User: An arginine on one of the target's helices, beside a patch of hydrophobic residues, stands out at this site. The target is a bacterial pyridoxamine 5'-phosphate oxidase N-terminal domain-containing protein, and the binder is an 86-residue minibinder.

Target: MDDLRSIYPEPTALAVAKQFDTLDDFARLFIARSPFLVMATADAAGNCDASPRGDAPGFVVVLDDRRLLIPDRPGNNRVDSLQNLAANPKLGLLFFVPGVLETLRVNGSATLVTDTATLGGLAAQDRLPKSALLVTVEEVFFHCGKSLKRSALWDPARHATPGEIPSLGRILARQTGRIGEQEAETRVAHAYEAHLY

Starting binder: MDYKILIAIAFYQLYMLLDGNTSPDDYFEFSKLRDQAVEQVKSFEDFEKFIKLEEFKSFMSKFLGDPKNREVYKKFYNKIKKYFEQ

A model of the two together, with the target as the first chain:
Amino acid sequence: MDDLRSIYPEPTALAVAKQFDTLDDFARLFIARSPFLVMATADAAGNCDASPRGDAPGFVVVLDDRRLLIPDRPGNNRVDSLQNLAANPKLGLLFFVPGVLETLRVNGSATLVTDTATLGGLAAQDRLPKSALLVTVEEVFFHCGKSLKRSALWDPARHATPGEIPSLGRILARQTGRIGEQEAETRVAHAYEAHLY
Amino acid sequence: MDYKILIAIAFYQLYMLLDGNTSPDDYFEFSKLRDQAVEQVKSFEDFEKFIKLEEFKSFMSKFLGDPKNREVYKKFYNKIKKYFEQ
């Protein structure tokens, strides 16, 4: 098979028409309600990274119809993302609103912001972020909710029971062999209590 | 720093901190007011004129009956004032 269209039909005219290059009112509202996104980056060789970003709803600031600010918060795996963006400024964002089946895809490019005045505007819990990403929007697309519906992602009855996935403390203790499970669990609990911001 | 960015952030966060901000139509109305503020406010004098506009006062009156929202508004006002004080 020489192309994907021998397997997959052409997208409908409606599906093609749903892709935009600016943020309309509906995309802006979705971002304003979103507490969570996945950020995809890649280095110059195409090695991908995907990492979560989460905060209070609307933590991603919509500046205008083409620009977003994403603050850095403690616990993000931004070192890998920042290294990738230095070599390849392209990124992909997938926004979620808990309880909503649809998602919002925003693709573009990003630069690092470190100026004190801008970062002061992004404080949360009286803590300044160390940096922010200024995203220039190139592509905007509302994604249908089929994957979230099939997975029942927002159904509390389908959530894992306590202990079904080992605690992060247990995982780290086993992986490193340097500290016991109790100490690792205490450190993780402290980080979640004291270092969210 | 570009005052447009600082004004955009401050107005956006004003709305996001208001208790009772769940209506889509209120968000659409606020988004228009914020875009207007970004274009019109180039000084603290411009800001003080903007917040006296009937559109803005009428919008904010939906929220300012709540003491929590009055405190949110006060912090927002002071943040903008600081931007222009050097």
């Amino acid at each position: 098979m020489d192309d994907l269209r021998s397997i997959y039909p052409e997208p409908t005219a409606l599906a093609v028409a749903k892709q935009f290059d600016t943020l309309d009112d509906f995309a802006r509202l979705f971002i304003a309600r979103s507490p969570f996104l996945v950020m995809a980056t890649a280095d110059a060789a195409g090695n991908c990274d995907a990492s979560p970003r989460g905060d209070a709803p609307g933590f991603v600031v919509v500046l205008d119809d083409r620009r977003l600010l994403i603050p850095d918060r403690p616990g993000n795996n931004r070192v890998d993302s920042l290294q990738n963006l230095a070599a390849n400024p392209k990124l992909g964002l997938l926004f979620f609103v808990p309880g909503v089946l649809e998602t919002l895809r925003v693709n573009g490019s990003a630069t690092l912001v470190t100026d004190t005045a801008t970062l002061g505007g992004l404080a949360a819990q009286d803590r300044l972020p160390k940096s922010a990403l200024l995203v220039t929007v190139e592509e905007v697309f509302f994604h249908c909710g089929k994957s979230l519906k099939r997975s029942a992602l927002w159904d509390p009855a389908r959530h894992a029971t306590p202990g079904e996935i080992p605690s992060l403390g247990r995982i780290l203790a086993r992986q490193t062999g340097r500290i016991g499970e109790q100490e690792a669990e205490t450190r993780v609990a402290h980080a979640y209590e004291a270092h969210l911001y | 720093m570009d005052y447009k960015i600082l004004i955009a952030i401050a107005f956006y966060q004003l709305y996001m901190l208001l208790d009772g901000n769940t209506s889509p139509d209120d968000y659409f109305e606020f988004s228009k007011l914020r875009d207007q503020a970004v274009e019109q406010v180039k000084s603290f004098e411009d800001f003080e004129k903007f917040i006296k506009l009937e559109e803005f006062k009428s919008f904010m009156s939906k929220f300012l009956g709540d003491p929590k929202n009055r405190e949110v508004y006060k912090k927002f006002y002071n943040k903008i004032k600081k931007y222009f004080e050097q």

How do they fit together?

Reply: Every structure and binding outcome here is computed, and none is measured. That arginine is the target's R28. The binder's second helix lies against it and its neighbors D25, F26, L29 and A32. The binder's first helix reaches the target's strand residues V61, V62, L63 and L69, and a helical stretch from A117 to G121. Each mutant is built on the running best, initially the starting binder, and compared with it.

User: The binder's I5, in the first helix, rests against the target's L63. What does I5W do?

Reply: Predicted binding stays about the same. Tryptophan keeps L63 and reaches the target's L134, while the binder's I9 trades L69 for L63. The bulk seems to rearrange packing without improving it, and I5 stays.

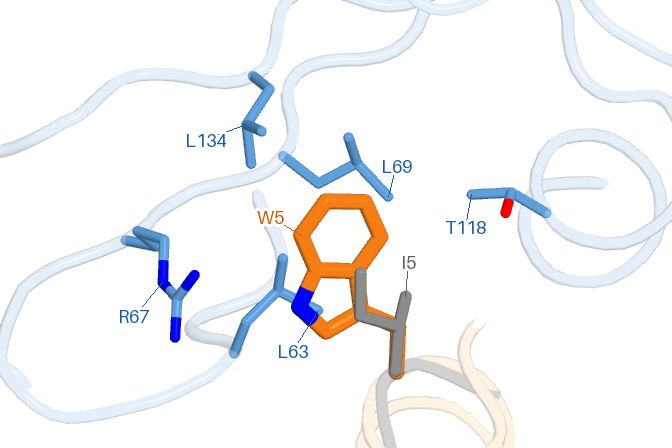
I5W near target L63, R67, L69, T118 and L134, with the old side chain gray, the new one orange and target residues blue. Throughout, dashed lines are the polar contacts of just the one model drawn; some don't hold up in repeat predictions, and the text doesn't count them.

User: A8, on the same binder helix, also touches the target's L63. What about A8F?

Reply: The mutant is predicted to bind about as well, and is not kept. Phenylalanine covers the target's V61, V62 and L63, but nearby binder residues exchange contacts: M16 gains some, I9 loses L69, and Y12 loses A32 and switches a backbone hydrogen bond from G58 to V62. Gains and losses may cancel.

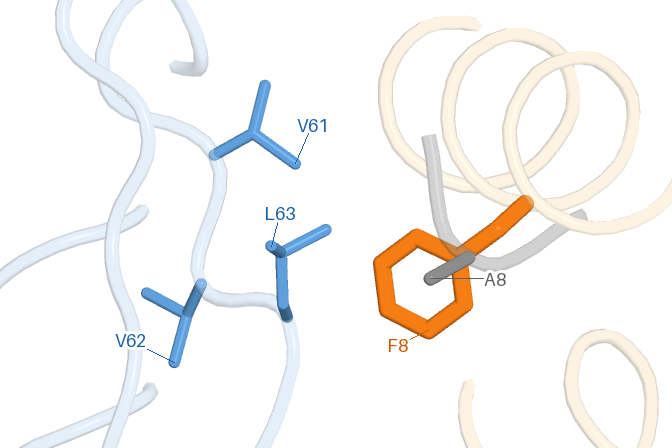
A8F with target V61, V62 and L63.

User: In the binder's second helix, S31 hydrogen-bonds to the target's R28. How does S31R fare?

Reply: It is predicted to bind worse, so serine remains. The new arginine lies against the target's D25 and R28 and forms a salt bridge with D25. It also brings positive charge close to R28, and that repulsion probably outweighs the bridge.

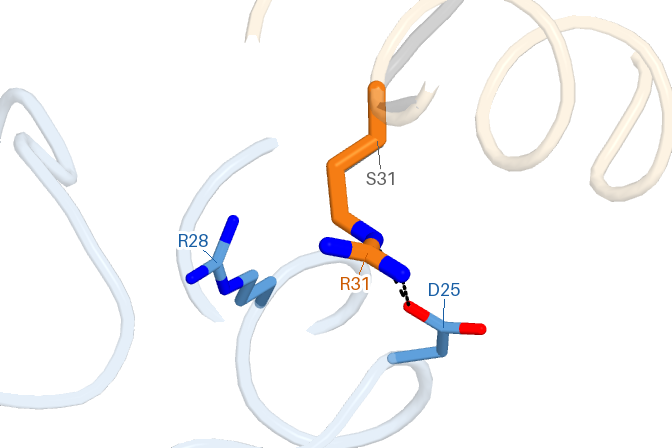
S31R with target D25 and R28.

User: The binder's L17, in the first helix, has no steady contact with the target. What happens with L17K?

Reply: This mutant is predicted to bind better and becomes the running best. Lysine makes no steady contact either, so the interface contacts don't explain the gain.

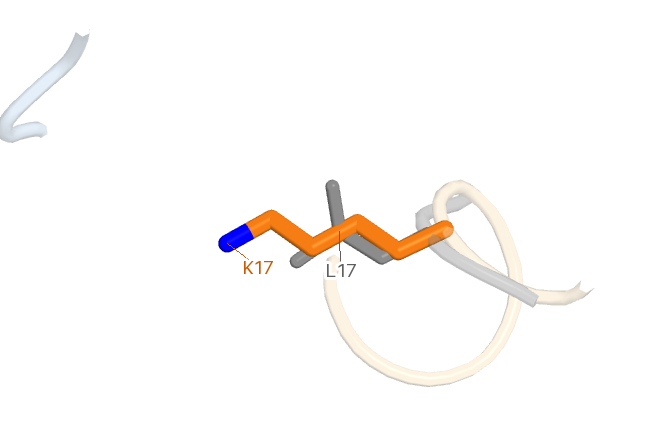
L17K, with no target residue close enough to draw.

User: Its neighbor M16 sits against the target's A32. And M16Y?

Reply: Predicted binding is worse, and M16 stays. Tyrosine still touches A32, and the binder's Y12 and R34 even add contacts with the target's V60 and L63. A rigid ring may fit less comfortably than flexible methionine, but the contacts show no clear cause.

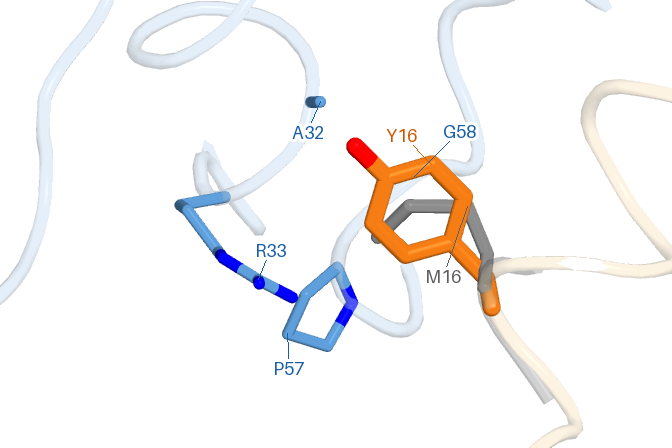
M16Y with target A32, R33, P57 and G58.

User: The binder's I9 nestles against the target's L69 and G121. What comes of I9L?

Reply: The prediction shows no real change, so isoleucine is retained. Leucine keeps G121 and meets the target's V61 and T118 in place of L69, while the binder's Y12 loses its packing on V62. A similarly sized hydrophobic side chain apparently serves equally well.

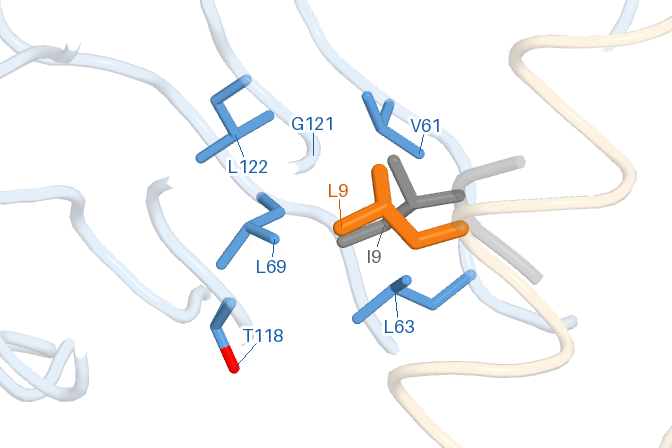
I9L with target V61, L63, L69, T118, G121 and L122.

User: In the running best, the binder's I5 only grazes the target's L63, R67 and T118. What does I5Q do?

Reply: It leaves predicted binding much as it is and is set aside. Glutamine lies against L63 and hydrogen-bonds to T118. Since tryptophan is also neutral, this position probably sits at a tolerant edge of the interface.

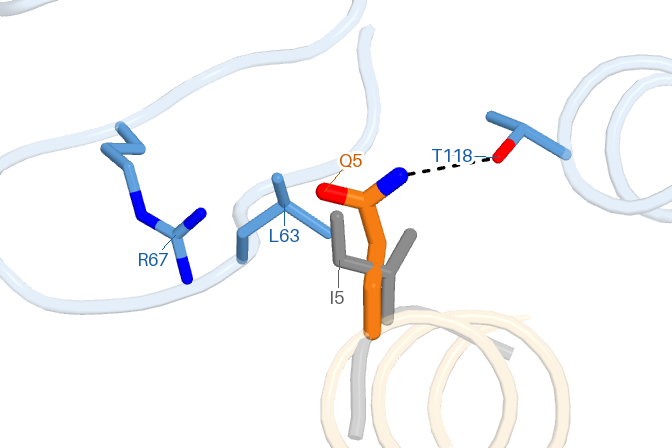
I5Q with target L63, R67 and T118.

User: The binder's Y27, in the second helix, lies across the target's R28, L29 and A32 and hydrogen-bonds to the R28 backbone. What about Y27D?

Reply: The mutant is predicted to bind far worse and is dropped. No reliable bound arrangement emerges, so its contacts can't be described. The ring likely anchors this helix, and a short, charged aspartate cannot cover the same largely nonpolar surface.

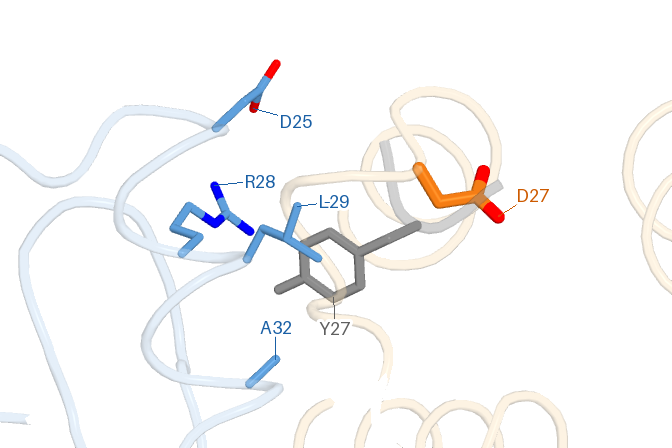
Y27D laid onto the earlier design's pose, with target D25, R28, L29 and A32.

User: Further along that helix, the binder's D35 forms a salt bridge with the target's R28. How does D35V turn out?

Reply: Binding is predicted to be about the same, and D35 stays. Valine makes no steady target contact, and the binder's S31 loses its hydrogen bond to R28. However, the binder's positive R34 is no longer close to R28, and that relief may offset the losses.

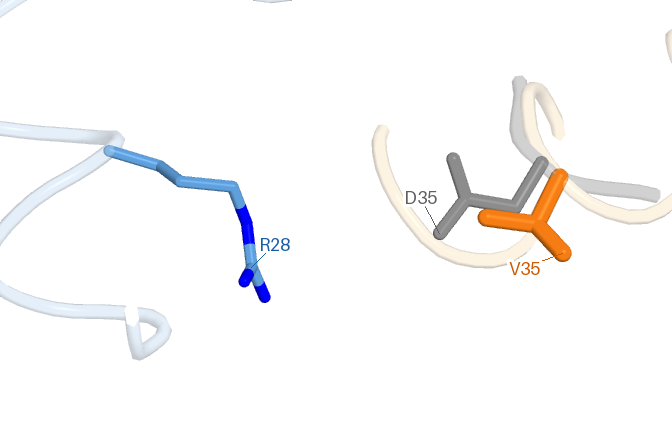
D35V with target R28.

User: M1, at the binder's tip, just brushes the target's A117. And M1I?

Reply: Little changes in predicted binding, so M1 remains. Isoleucine has no steady contact, which suggests the terminus contributes little.

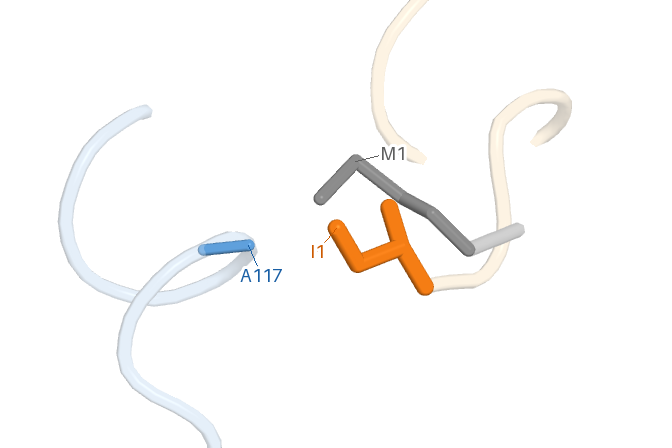
M1I with target A117.

User: Y83, in the binder's fifth helix, makes only glancing contact with the target's G121. What does Y83F do?

Reply: The two are predicted to bind alike, and tyrosine stays. Phenylalanine has no lasting target contact, so the hydroxyl seems to matter little.

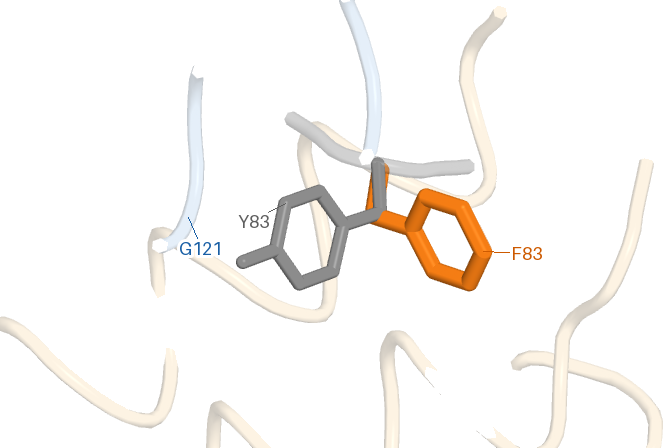
Y83F with target G121.

User: Back at the binder's I9, against the target's L69 and G121, what happens with I9T?

Reply: It is predicted to bind worse and is not kept. Threonine touches only G121, although the binder's I5 settles against L63. Given that leucine is tolerated, this spot probably needs more hydrophobic bulk than the smaller, polar threonine offers.

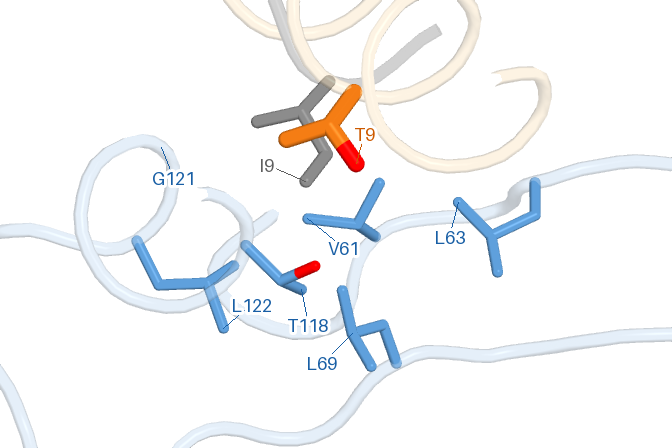
I9T with target V61, L63, L69, T118, G121 and L122.

User: D19, in a binder loop, has no steady target contact. How about D19S?

Reply: The mutant is predicted to bind better, so the running best now carries L17K+D19S. Serine also stays clear of the target, and the binder's Y12 loses its packing on the target's G58. Neither accounts for the gain, which might come from altered loop shape or charge.

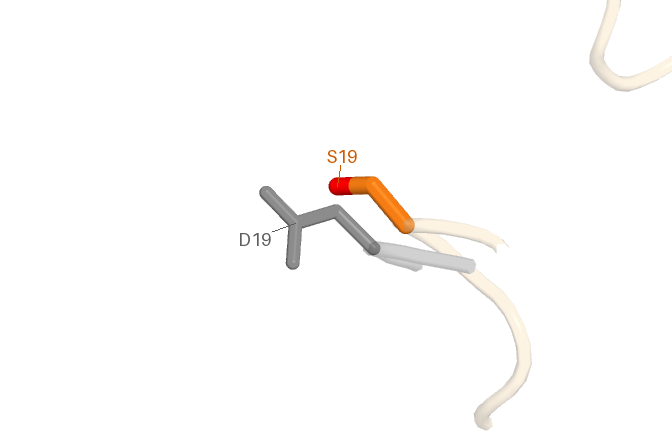
D19S, with no target residue close enough to draw.

User: The binder's F28, in the second helix, presses on the target's D25, F26 and L29. What does F28L do?

Reply: Predicted binding gets worse, and F28 stays. Leucine touches only D25. The larger ring is likely needed to reach the target's hydrophobic F26 and L29.

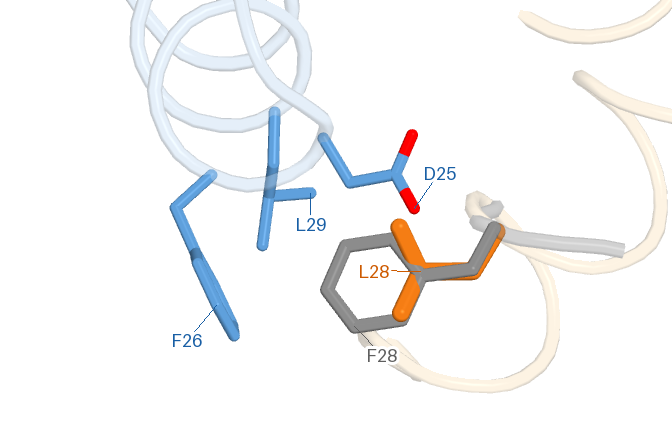
F28L with target D25, F26 and L29.

User: The binder's D35 still pairs with the target's R28. What about D35S?

Reply: This one is predicted to bind worse and is discarded. Serine makes no steady contact. The binder's S31 and Y12 lose hydrogen bonds to R28 and G58, and A8 leaves L63, despite new contacts with the target's G58 and R33. Valine also gives up the salt bridge, so that loss alone is not the explanation. The wider shifts, or serine's weak helix preference, may contribute.

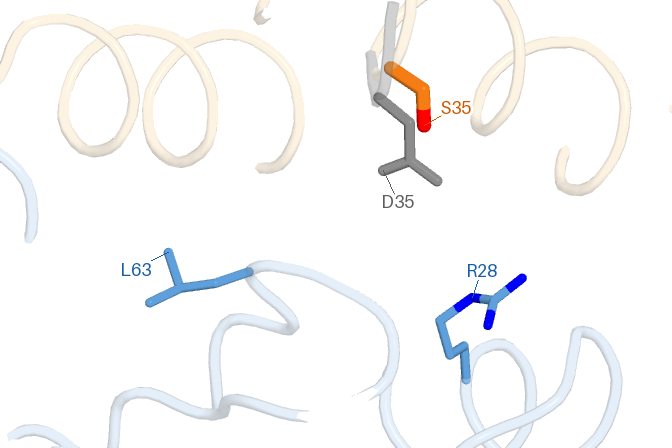
D35S with target R28 and L63.

User: The binder's R34, in the second helix, hydrogen-bonds to the backbone of the target's V62 and sits near R28. How does R34Q fare?

Reply: It is predicted to bind far better and joins L17K+D19S in the running best. Glutamine keeps the V62 bond and hydrogen-bonds to R28, while the binder's S31 gives up its own bond there. The binder's I9 and Y12 add packing on the target's T118 and V60. The likely reason is that a neutral amide replaces charge repulsion with a hydrogen bond.

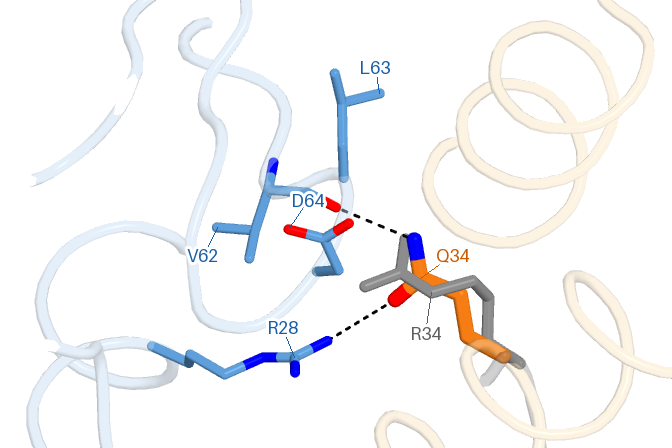
R34Q with target R28, V62, L63 and D64.

User: Beside Q34, the binder's D35 retains its salt bridge to the target's R28. What does D35W do?

Reply: The mutant is predicted to bind worse, so D35 stays. Tryptophan lies against the target's D64 and D65 instead. The binder's Q34 loses its bond to R28, and I9 loses T118. The bulky ring probably disturbs the arrangement around R28 as well as removing the bridge.

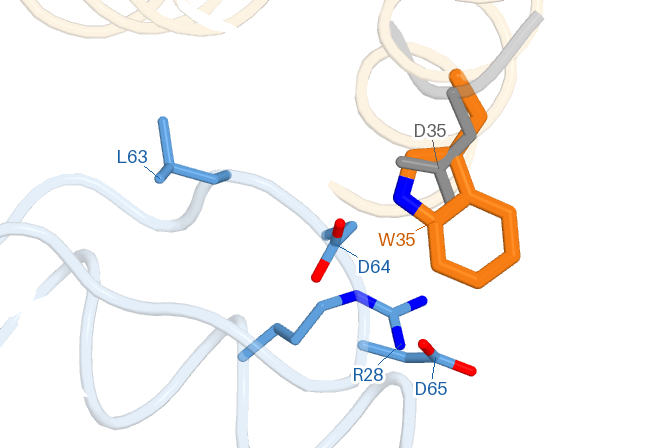
D35W with target R28, L63, D64 and D65.

User: Which design is best overall?

Reply: L17K+D19S+R34Q, which is predicted to bind far better than the start, with a confidently modelled interface.

Final binder: MDYKILIAIAFYQLYMKLSGNTSPDDYFEFSKLQDQAVEQVKSFEDFEKFIKLEEFKSFMSKFLGDPKNREVYKKFYNKIKKYFEQ

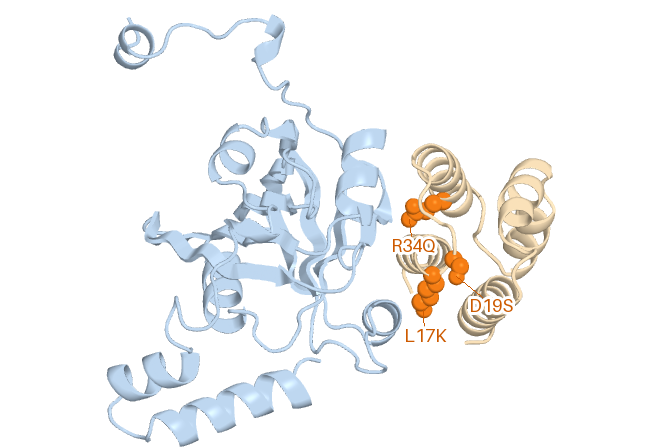
The final complex, with the target pale blue, the binder pale orange and side chains that differ from the start as orange spheres.

User: What does this target want from a binder?

Reply: The predictions favor aromatic rings at binder positions 27 and 28, covering the target's helix from D25 to A32. They favor isoleucine or leucine at 9, and methionine over tyrosine at 16. The binder's Y12 spans the target's A32, G58 and V60 to V62, while Q13, N21 and K79 add hydrogen bonds involving backbone atoms, though none of these binder positions is varied.

Near the target's R28, the predictions favor neutral glutamine at binder position 34, with aspartate beside it at 35. Lysine at 17 and serine at 19 help predicted binding for unclear reasons, and positions 1, 5, 8 and 83 tolerate the mutations tried. The changes they disfavor are arginine at 31 or 34, serine or tryptophan at 35, and smaller side chains at 9, 27 or 28.